A mostly helical surface that sets alanine, proline and methionine beside acidic and basic side chains poses two chemical problems at once. A binder has to cover nonpolar groups that offer few hydrogen bonds, while accommodating charges that are costly to take out of water. Here the surface belongs to a bacterial DUF1330 domain-containing protein, and the binder is an antibody Fv with chains VH and VL. All structures and binding outcomes described here come from computation, not measurement.

Target sequence: MSAYIIADTHITNPQIYDEYKRQVAPLIAKFGGRFLVRGGHHELLEGSLPVQRLVVIEFPSMQVLKDWYHSPEYAPLLAMRQPAATDHLIAVEGC

Starting design: VH: EVKLQESGPGLVAPSQSLSITCTVSGFSDTYSSDNWVRQPPGKGLEWLGMIFESGITFYNSALKSRLSISKDNSKSQVFLKMNSLQTDDTARYYCARMEYDGIVSAFDYWGQGTSVTVSS VL: DIELTQSPASLAVSLGQRATISCRASKSLSFFGITFLFWYQQKPGQPPKLLIYLASKRASGVPDRFWGSGSGTDFTLNIHPVEEEDAATYYCQHNLYTPYTFGAGTKLEIK

Modelled complex:
């Protein structure tokens, strides 16, 4: 059962965040993850949903998703991301 | 309270293999990894490797060719196997658990360790 | 591999005095405001016990007389006032990149 990172990202330092994007992509791929949405254009169809940059990443399972998030390889990248953006992240199981 | 207990063979001949079991008891719903750390008599601590909840492993590169870490979730057990033992592998072997609260991880829980002597 | 160099290798301190233990890393352990440095206490015949996480934060149940400081490559553990039960070996440890490594330890004795 696949699992998903869904994130809303408000970039505050574009130079550092660009480097984060470059480094995190191969790590996500190493864990079997793939980007389904990576800052693509979005449109509000109903209600209110104040998001800026949406990211959706599919992983083979919730377990693999958590292994990536807690990996020693991701820890320094997470540290890099924190001053470069304000993020809201959730992990959710698919169907 | 998470508790860890190691069990192993005590004495092993050179060139043989070592197998140590870490039995984990107690409750925690925090994501964790289980780690092996050894301490030769009168010396410091050496991290050997770790296993995540999914079974993904990371090893100390200096020892990687001789190490295997595995687990049996149904028995709450973590296993260390080390091949081609030499006398300088004589040490107390600990299992230690890291719990992850956000980005922070530390060896929060340790077993008492099990002594392994490599001798003819 | 990141090497951690502790000094001194041993020290003897009278009750009530301050003990200061140094740890120097071969590479910065501070990365975008996070410092991946930890201190452990190990008493004879016992496993290590976590004292300080993230260079300066005390673990649960650790008395105020223990405190850590430092960033980058240079770190200290301070114990003041030193009590009899503090006789132990103290290790710094990092987990920024694998392999995770420990310092060689500093043995504290009570005069």
């Amino acid at each position: 059962m696949s699992a998903y990172i869904i994130a809303d990202t408000h970039i505050t330092n574009p130079q550092i965040y660009d480097e984060y994007k470059r480094q995190v992509a191969p790590l996500i791929a190493k864990f079997g993850g793939r980007f389904l949405v990576r800052g693509g254009h979005h449109e509000l169809l109903e209600g209110s949903l104040p998001v800026q940059r949406l990211v959706v990443i599919e992983f083979p399972s919730m377990q693999v998703l958590k292994d990536w998030y807690h990996s020693p390889e991701y820890a320094p990248l997470l540290a890099m991301r924190q001053p470069a953006a304000t993020d809201h992240l959730i992990a959710v199981e698919g169907c | 309270e998470v508790k860890l207990q190691e069990s192993g063979p005590g004495l092993v001949a050179p060139s043989q293999s070592l197998s140590i079991t870490c039995t984990v008891s107690g409750f925690s719903d925090t994501y964790s990894s289980d780690n092996w750390v050894r301490q030769p008599p009168g010396k410091g601590l050496e991290w050997l490797g770790m296993i995540f909840e999914s079974g993904i492993t990371f090893y100390n590169s200096a020892l990687k060719s001789r190490l295997s870490i595995s687990k049996d979730n149904s028995k709450s057990q973590v296993f260390l196997k080390m091949n081609s033992l030499q006398t300088d592998d004589t040490a107390r072997y600990y299992c230690a658990r890291m719990e992850y609260d956000g980005i922070v991880s530390a060896f929060d829980y340790w077993g008492q360790g099990t002594s392994v002597t490599v001798s003819s | 591999d990141i090497e951690l160099t502790q000094s001194p290798a041993s020290l003897a301190v009278s009750l009530g005095q301050r003990a200061t233990i140094s740890c120097r890393a071969s590479k910065s352990l501070s990365f975008f405001g996070i410092t991946f440095l930890f201190w452990y206490q190990q008493k004879p015949g016992q496993p290590p016990k976590l004292l300080i996480y993230l260079a300066s934060k005390r673990a649960s149940g650790v008395p105020d007389r223990f405190w850590g400081s430092g960033s980058g490559t240079d770190f200290t553990l301070n114990i003041h006032p030193v009590e009899e039960e503090d006789a132990a070996t103290y290790y710094c440890q990092h987990n920024l990149y694998t392999p995770y490594t420990f310092g060689a330890g500093t043995k504290l004795e009570i005069k």

Numbering runs sequentially along each chain and follows no antibody scheme. Each mutant is built from and compared with the reference, the best design so far, beginning with the starting design.

## Mutant 1: VL 31 and 32

Replacing F with Y at VL position 31 and F with L at VL position 32 makes predicted affinity fall sharply. In the reference, VL F31 rests on target P76 and M80, and VL F32 covers target I16, A79, M80 and P83. The mutant cannot be placed reliably, so its contacts are unknown. The reference stands.

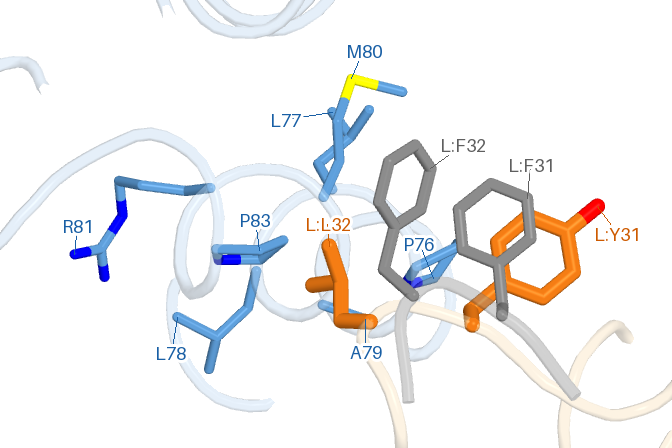
VL F to Y at 31 and F to L at 32, overlaid on the reference pose near target P76, A79, M80 and P83, with old side chains gray, new ones orange and target residues blue. Here and below, any dashes link polar atoms that lie close in one sampled model; the text goes by what most predictions agree on, which may be fewer bonds.

## Mutant 2: VH 54 and VL 36

With S to N at VH position 54 and F to L at VL position 36, the Fv is predicted to bind far worse. In the reference, VH S54 hydrogen-bonds to target D67, and VL F36 lies against target A75. Either contact might be disturbed, but there is no dependable model to show which. Neither replacement is kept.

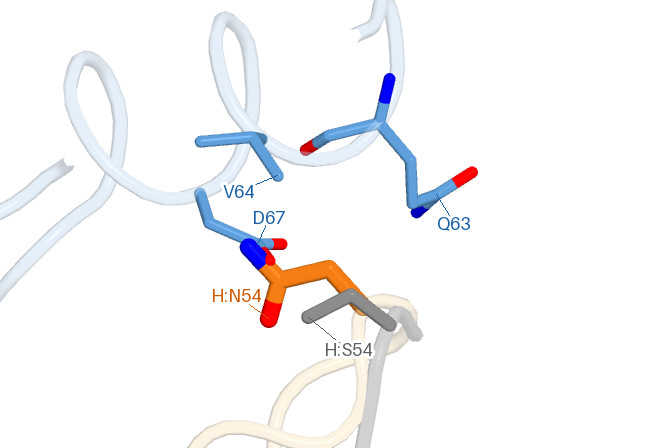
VH S to N at 54, overlaid on the reference pose near target Q63, V64 and D67.

## Mutant 3: VH 52 and VL 32

Together, F to M at VH position 52 and F to Y at VL position 32 are predicted to boost binding greatly. VH M52 keeps the old ring's contacts with target H70, S71 and P72 but leaves target D67, which gains a backbone hydrogen bond with VH S54. VL Y32 covers the same residues as the phenylalanine. Flexible methionine may let its loop settle against the aspartate, though neither replacement is tested alone. This mutant becomes the reference.

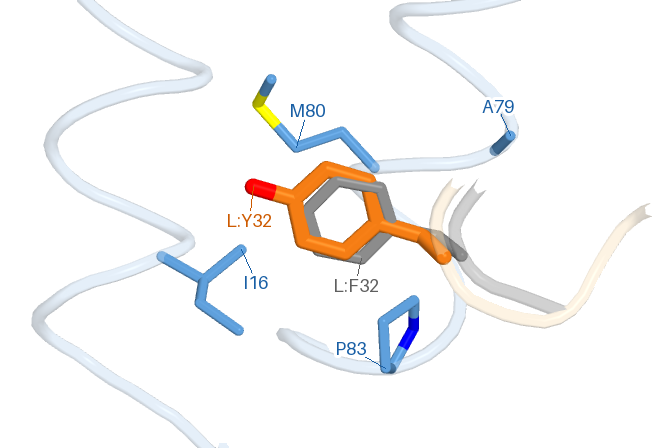
VL F to Y at 32, with target I16, A79, M80 and P83.

## Mutant 4: VH 31 and VL 97

The replacements are Y to E at VH position 31 and Y to R at VL position 97, and predicted affinity rises. VH E31 stays against target K66 and H70, trading tyrosine's hydrogen bond to target D67 for one to Q63 and a salt bridge with K66. These gains may outweigh repulsion from the nearby aspartate.

VL R97 gives up tyrosine's contact with target P76 and only grazes E73. Elsewhere, VH M52 shifts from target H70 and P72 to target F31, and VH T57 gains a backbone hydrogen bond to target K30. The credit cannot be divided, and both replacements carry forward.

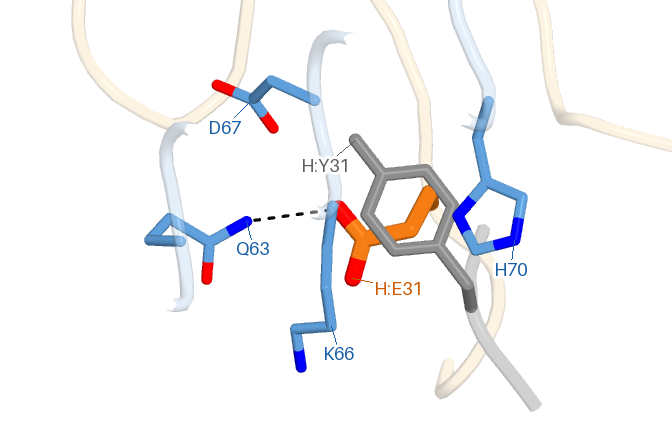
VH Y to E at 31, with target Q63, K66, D67 and H70.

## Mutant 5: VH 53 and 100

For E to M at VH position 53 and Y to H at VH position 100, the predicted effect is positive. VH M53 preserves the contact with target Q63 and the backbone hydrogen bond to target D67. VH H100 touches target P72 as well as the tyrosine's partner, target H70. Removing a negative charge near the aspartate might help, as might the fit of the smaller ring. Both replacements join the reference.

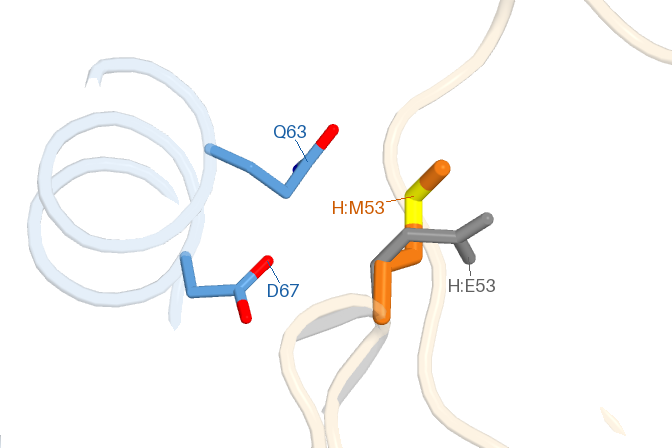
VH E to M at 53, with target Q63 and D67.

## Mutant 6: VH 58 and 100

Changing F to K at VH position 58 and H to L at VH position 100 is predicted to diminish binding severely. In the reference, VH F58 nestles among target L27, K30, F31 and E73, while VH H100 meets target H70 and P72. Lysine plausibly suits that partly nonpolar, lysine-bearing patch poorly, but the mutant's placement is too uncertain to check this. It is set aside.

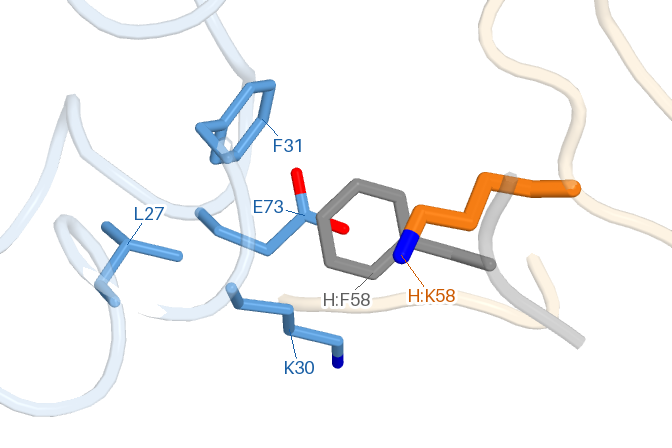
VH F to K at 58, with target L27, K30, F31 and E73.

## Mutant 7: VH 53 and 103

After M to E at VH position 53 and I to M at VH position 103, predicted affinity is about the same. The restored glutamate keeps methionine's contacts, and VH M103 reaches target L78 and A79 in addition to isoleucine's partner, A75. Unless the effects cancel, both positions are tolerant, which hints that histidine matters more in mutant 5. The reference is unchanged.

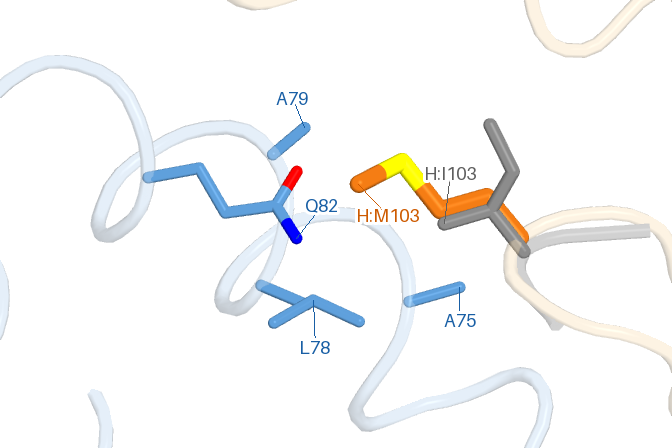
VH I to M at 103, with target A75, L78 and A79.

## Mutant 8: VL 36 and 96

A mutant carrying F to Y at VL position 36 and L to N at VL position 96 is predicted to bind much worse. VL Y36 still sits on target A75 and P76, but VL N96 merely brushes target E73 and P76, where leucine lies against the proline. The backbone hydrogen bonds of VH M53 and T57 to the target also disappear. Both replacements bring polar groups to a nonpolar surface, a likely cost, and both are dropped.

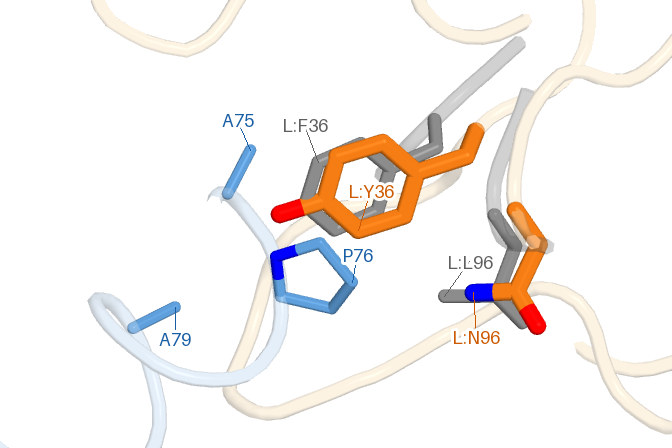
VL F to Y at 36 and L to N at 96, with target A75, P76 and A79.

## Mutant 9: VH 105 and VL 100

With S to R at VH position 105 and Y to H at VL position 100, predicted affinity falls. VH R105 keeps serine's contact with target P72 and adds target A75, which VH I103 loses. VL H100, like the tyrosine, touches target P72 and hydrogen-bonds to E73. These contacts do not clearly explain the decline. The reference stays.

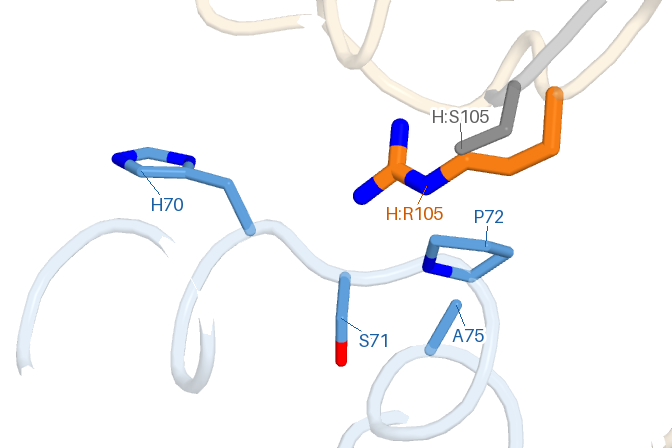
VH S to R at 105, with target H70, S71, P72 and A75.

## Mutant 10: VL 31 and 32

Pairing F to Y at VL position 31 with Y to L at VL position 32 has a strongly negative predicted effect. VL Y31 remains on target P76 and M80, whereas VL L32 loses target I16 and A79 and holds only M80. Leucine appears too short to span this patch, consistent with mutant 1, although the added hydroxyl at VL 31 could contribute in both. The pair is discarded.

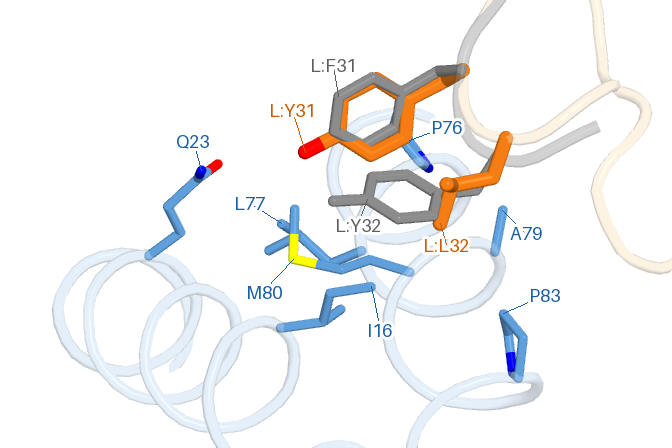
VL F to Y at 31 and Y to L at 32, with target I16, P76, A79 and M80.

## Mutant 11: VH 55 and VL 98

G to D at VH position 55 and T to L at VL position 98 are jointly predicted to diminish binding. Glycine's faint contact with target D67 gives way to no lasting contact, while VL L98 presses on target E73, which threonine only skims. One inference is that neither an acid near aspartate nor a hydrocarbon against glutamate suits these charged residues. Neither is retained.

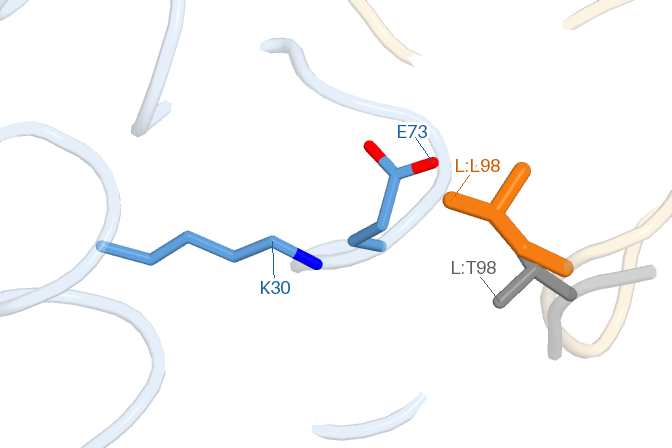
VL T to L at 98, with target K30 and E73.

## Mutant 12: VL 32 and 100

Given Y to W at VL position 32 and Y to H at VL position 100, the Fv is predicted to bind worse. Both new side chains keep their predecessors' partners, but VL I34 loses target A79. The bulkier tryptophan may displace its neighbor, and VL H100, shared with mutant 9, is also suspect. The reference holds.

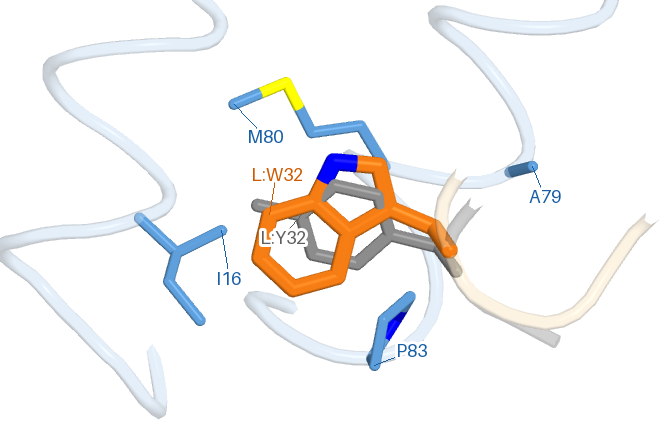
VL Y to W at 32, with target I16, A79, M80 and P83.

## Mutant 13: VL 32 and 36

Following Y to F at VL position 32 and F to L at VL position 36, predicted affinity falls steeply. The reference rings cover target I16, A79 and M80, and target A75 and P76, respectively, but no trustworthy arrangement emerges for the mutant. Because the starting design accommodates VL F32, and mutant 2 also carries VL L36, the leucine is the likelier cause. Both are left behind.

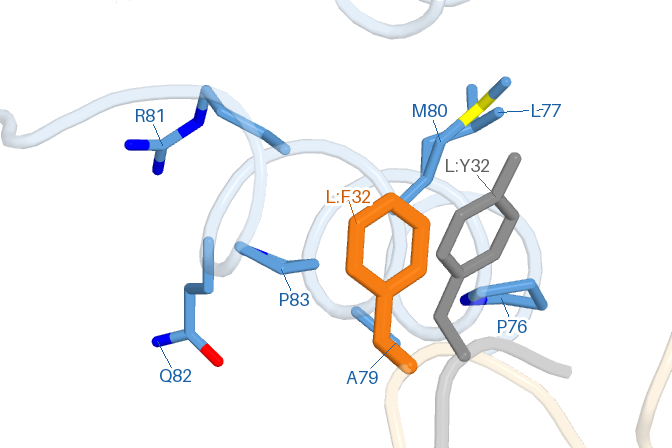
VL Y to F at 32, overlaid on the reference pose near target A79, M80 and P83.

## Mutant 14: VL 31 and 100

F to I at VL position 31 and Y to R at VL position 100 leave predicted binding essentially level. VL I31 keeps target M80 and exchanges P76 for A79, which VL Y32 loses. VL R100 leaves target P72 and forms a salt bridge with E73 in place of tyrosine's hydrogen bond, while VL T98 gains a hydrogen bond to that glutamate. Gains and losses may balance, and the reference remains.

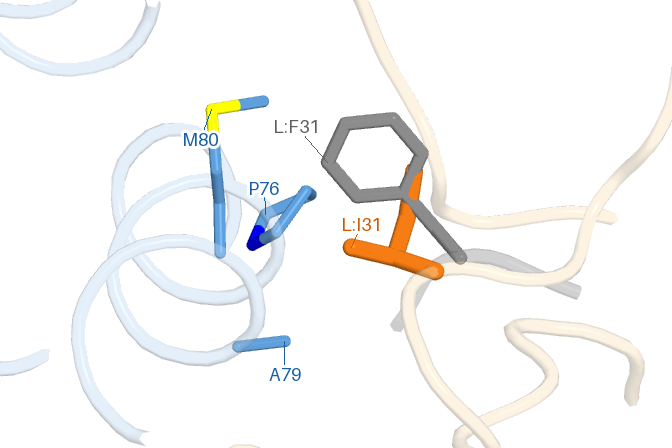
VL F to I at 31, with target P76, A79 and M80.

## Mutant 15: VH 100 and VL 31

For H to Y at VH position 100 and F to V at VL position 31, the predicted effect is large and negative. Both positions keep their partners, with VH Y100 adding target S71 and VL V31 adding target A79. However, VH M50 loses target P72 and VH I103 loses target A75. The larger ring may unsettle its neighbors, or valine may cover too little surface, but the contacts hardly account for so large a drop. The mutant is not adopted.

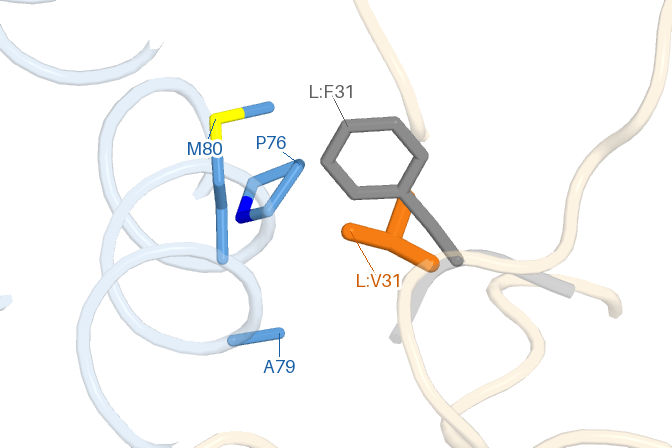
VL F to V at 31, with target P76, A79 and M80.

## Mutant 16: VL 34 and 96

With I to L at VL position 34 and L to F at VL position 96, the Fv is predicted to bind about equally well. VL L34 still meets target A79, and VL F96 still meets target P76, suggesting that these positions accept more than one nonpolar shape. The reference is kept.

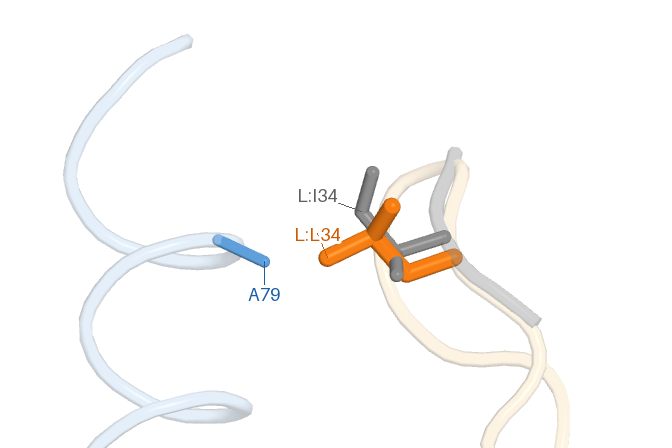
VL I to L at 34, with target A79.

## The final design and what the target favors

The best design overall is mutant 5, which has a confidently modelled interface and is predicted to bind far better than the start. In VH it carries Y to E at 31, F to M at 52, E to M at 53 and Y to H at 100. In VL it carries F to Y at 32 and Y to R at 97.

Final sequence: VH: EVKLQESGPGLVAPSQSLSITCTVSGFSDTESSDNWVRQPPGKGLEWLGMIMMSGITFYNSALKSRLSISKDNSKSQVFLKMNSLQTDDTARYYCARMEHDGIVSAFDYWGQGTSVTVSS VL: DIELTQSPASLAVSLGQRATISCRASKSLSFYGITFLFWYQQKPGQPPKLLIYLASKRASGVPDRFWGSGSGTDFTLNIHPVEEEDAATYYCQHNLRTPYTFGAGTKLEIK

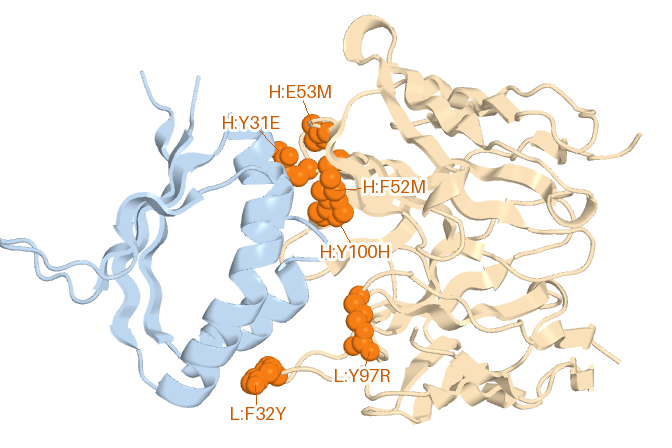
The whole final complex, with the target pale blue, the binder pale orange and side chains that differ from the start as orange spheres.

Because replacements come in pairs, preferences at single positions are inferences. Over the target's nonpolar patch of I16, A75, P76, A79 and M80, the predictions favor tyrosine at VL 32, phenylalanine at VL 36, and a sizeable nonpolar side chain at VL 31, either phenylalanine or possibly isoleucine. VL 34, VL 96 and VH 103 appear to allow some variety in nonpolar shape.

Around target H70 to E73, they favor methionine at VH 52, histidine at VH 100, and tyrosine or perhaps arginine at VL 100 to engage the glutamate. Near target Q63, K66 and D67, they favor glutamate at VH 31 and a small hydrogen-bonding serine at VH 54, with phenylalanine at VH 58 covering target L27 and F31.

The predictions argue against leucine at VL 32 or 36, added polar groups over the nonpolar patch, and histidine at VL 100. More tentatively, they disfavor new charges at VH 55, 58 and 105. Touching more target residues does not by itself raise predicted affinity, which seems to depend more on matching each side chain's size and polarity to the surface beneath it.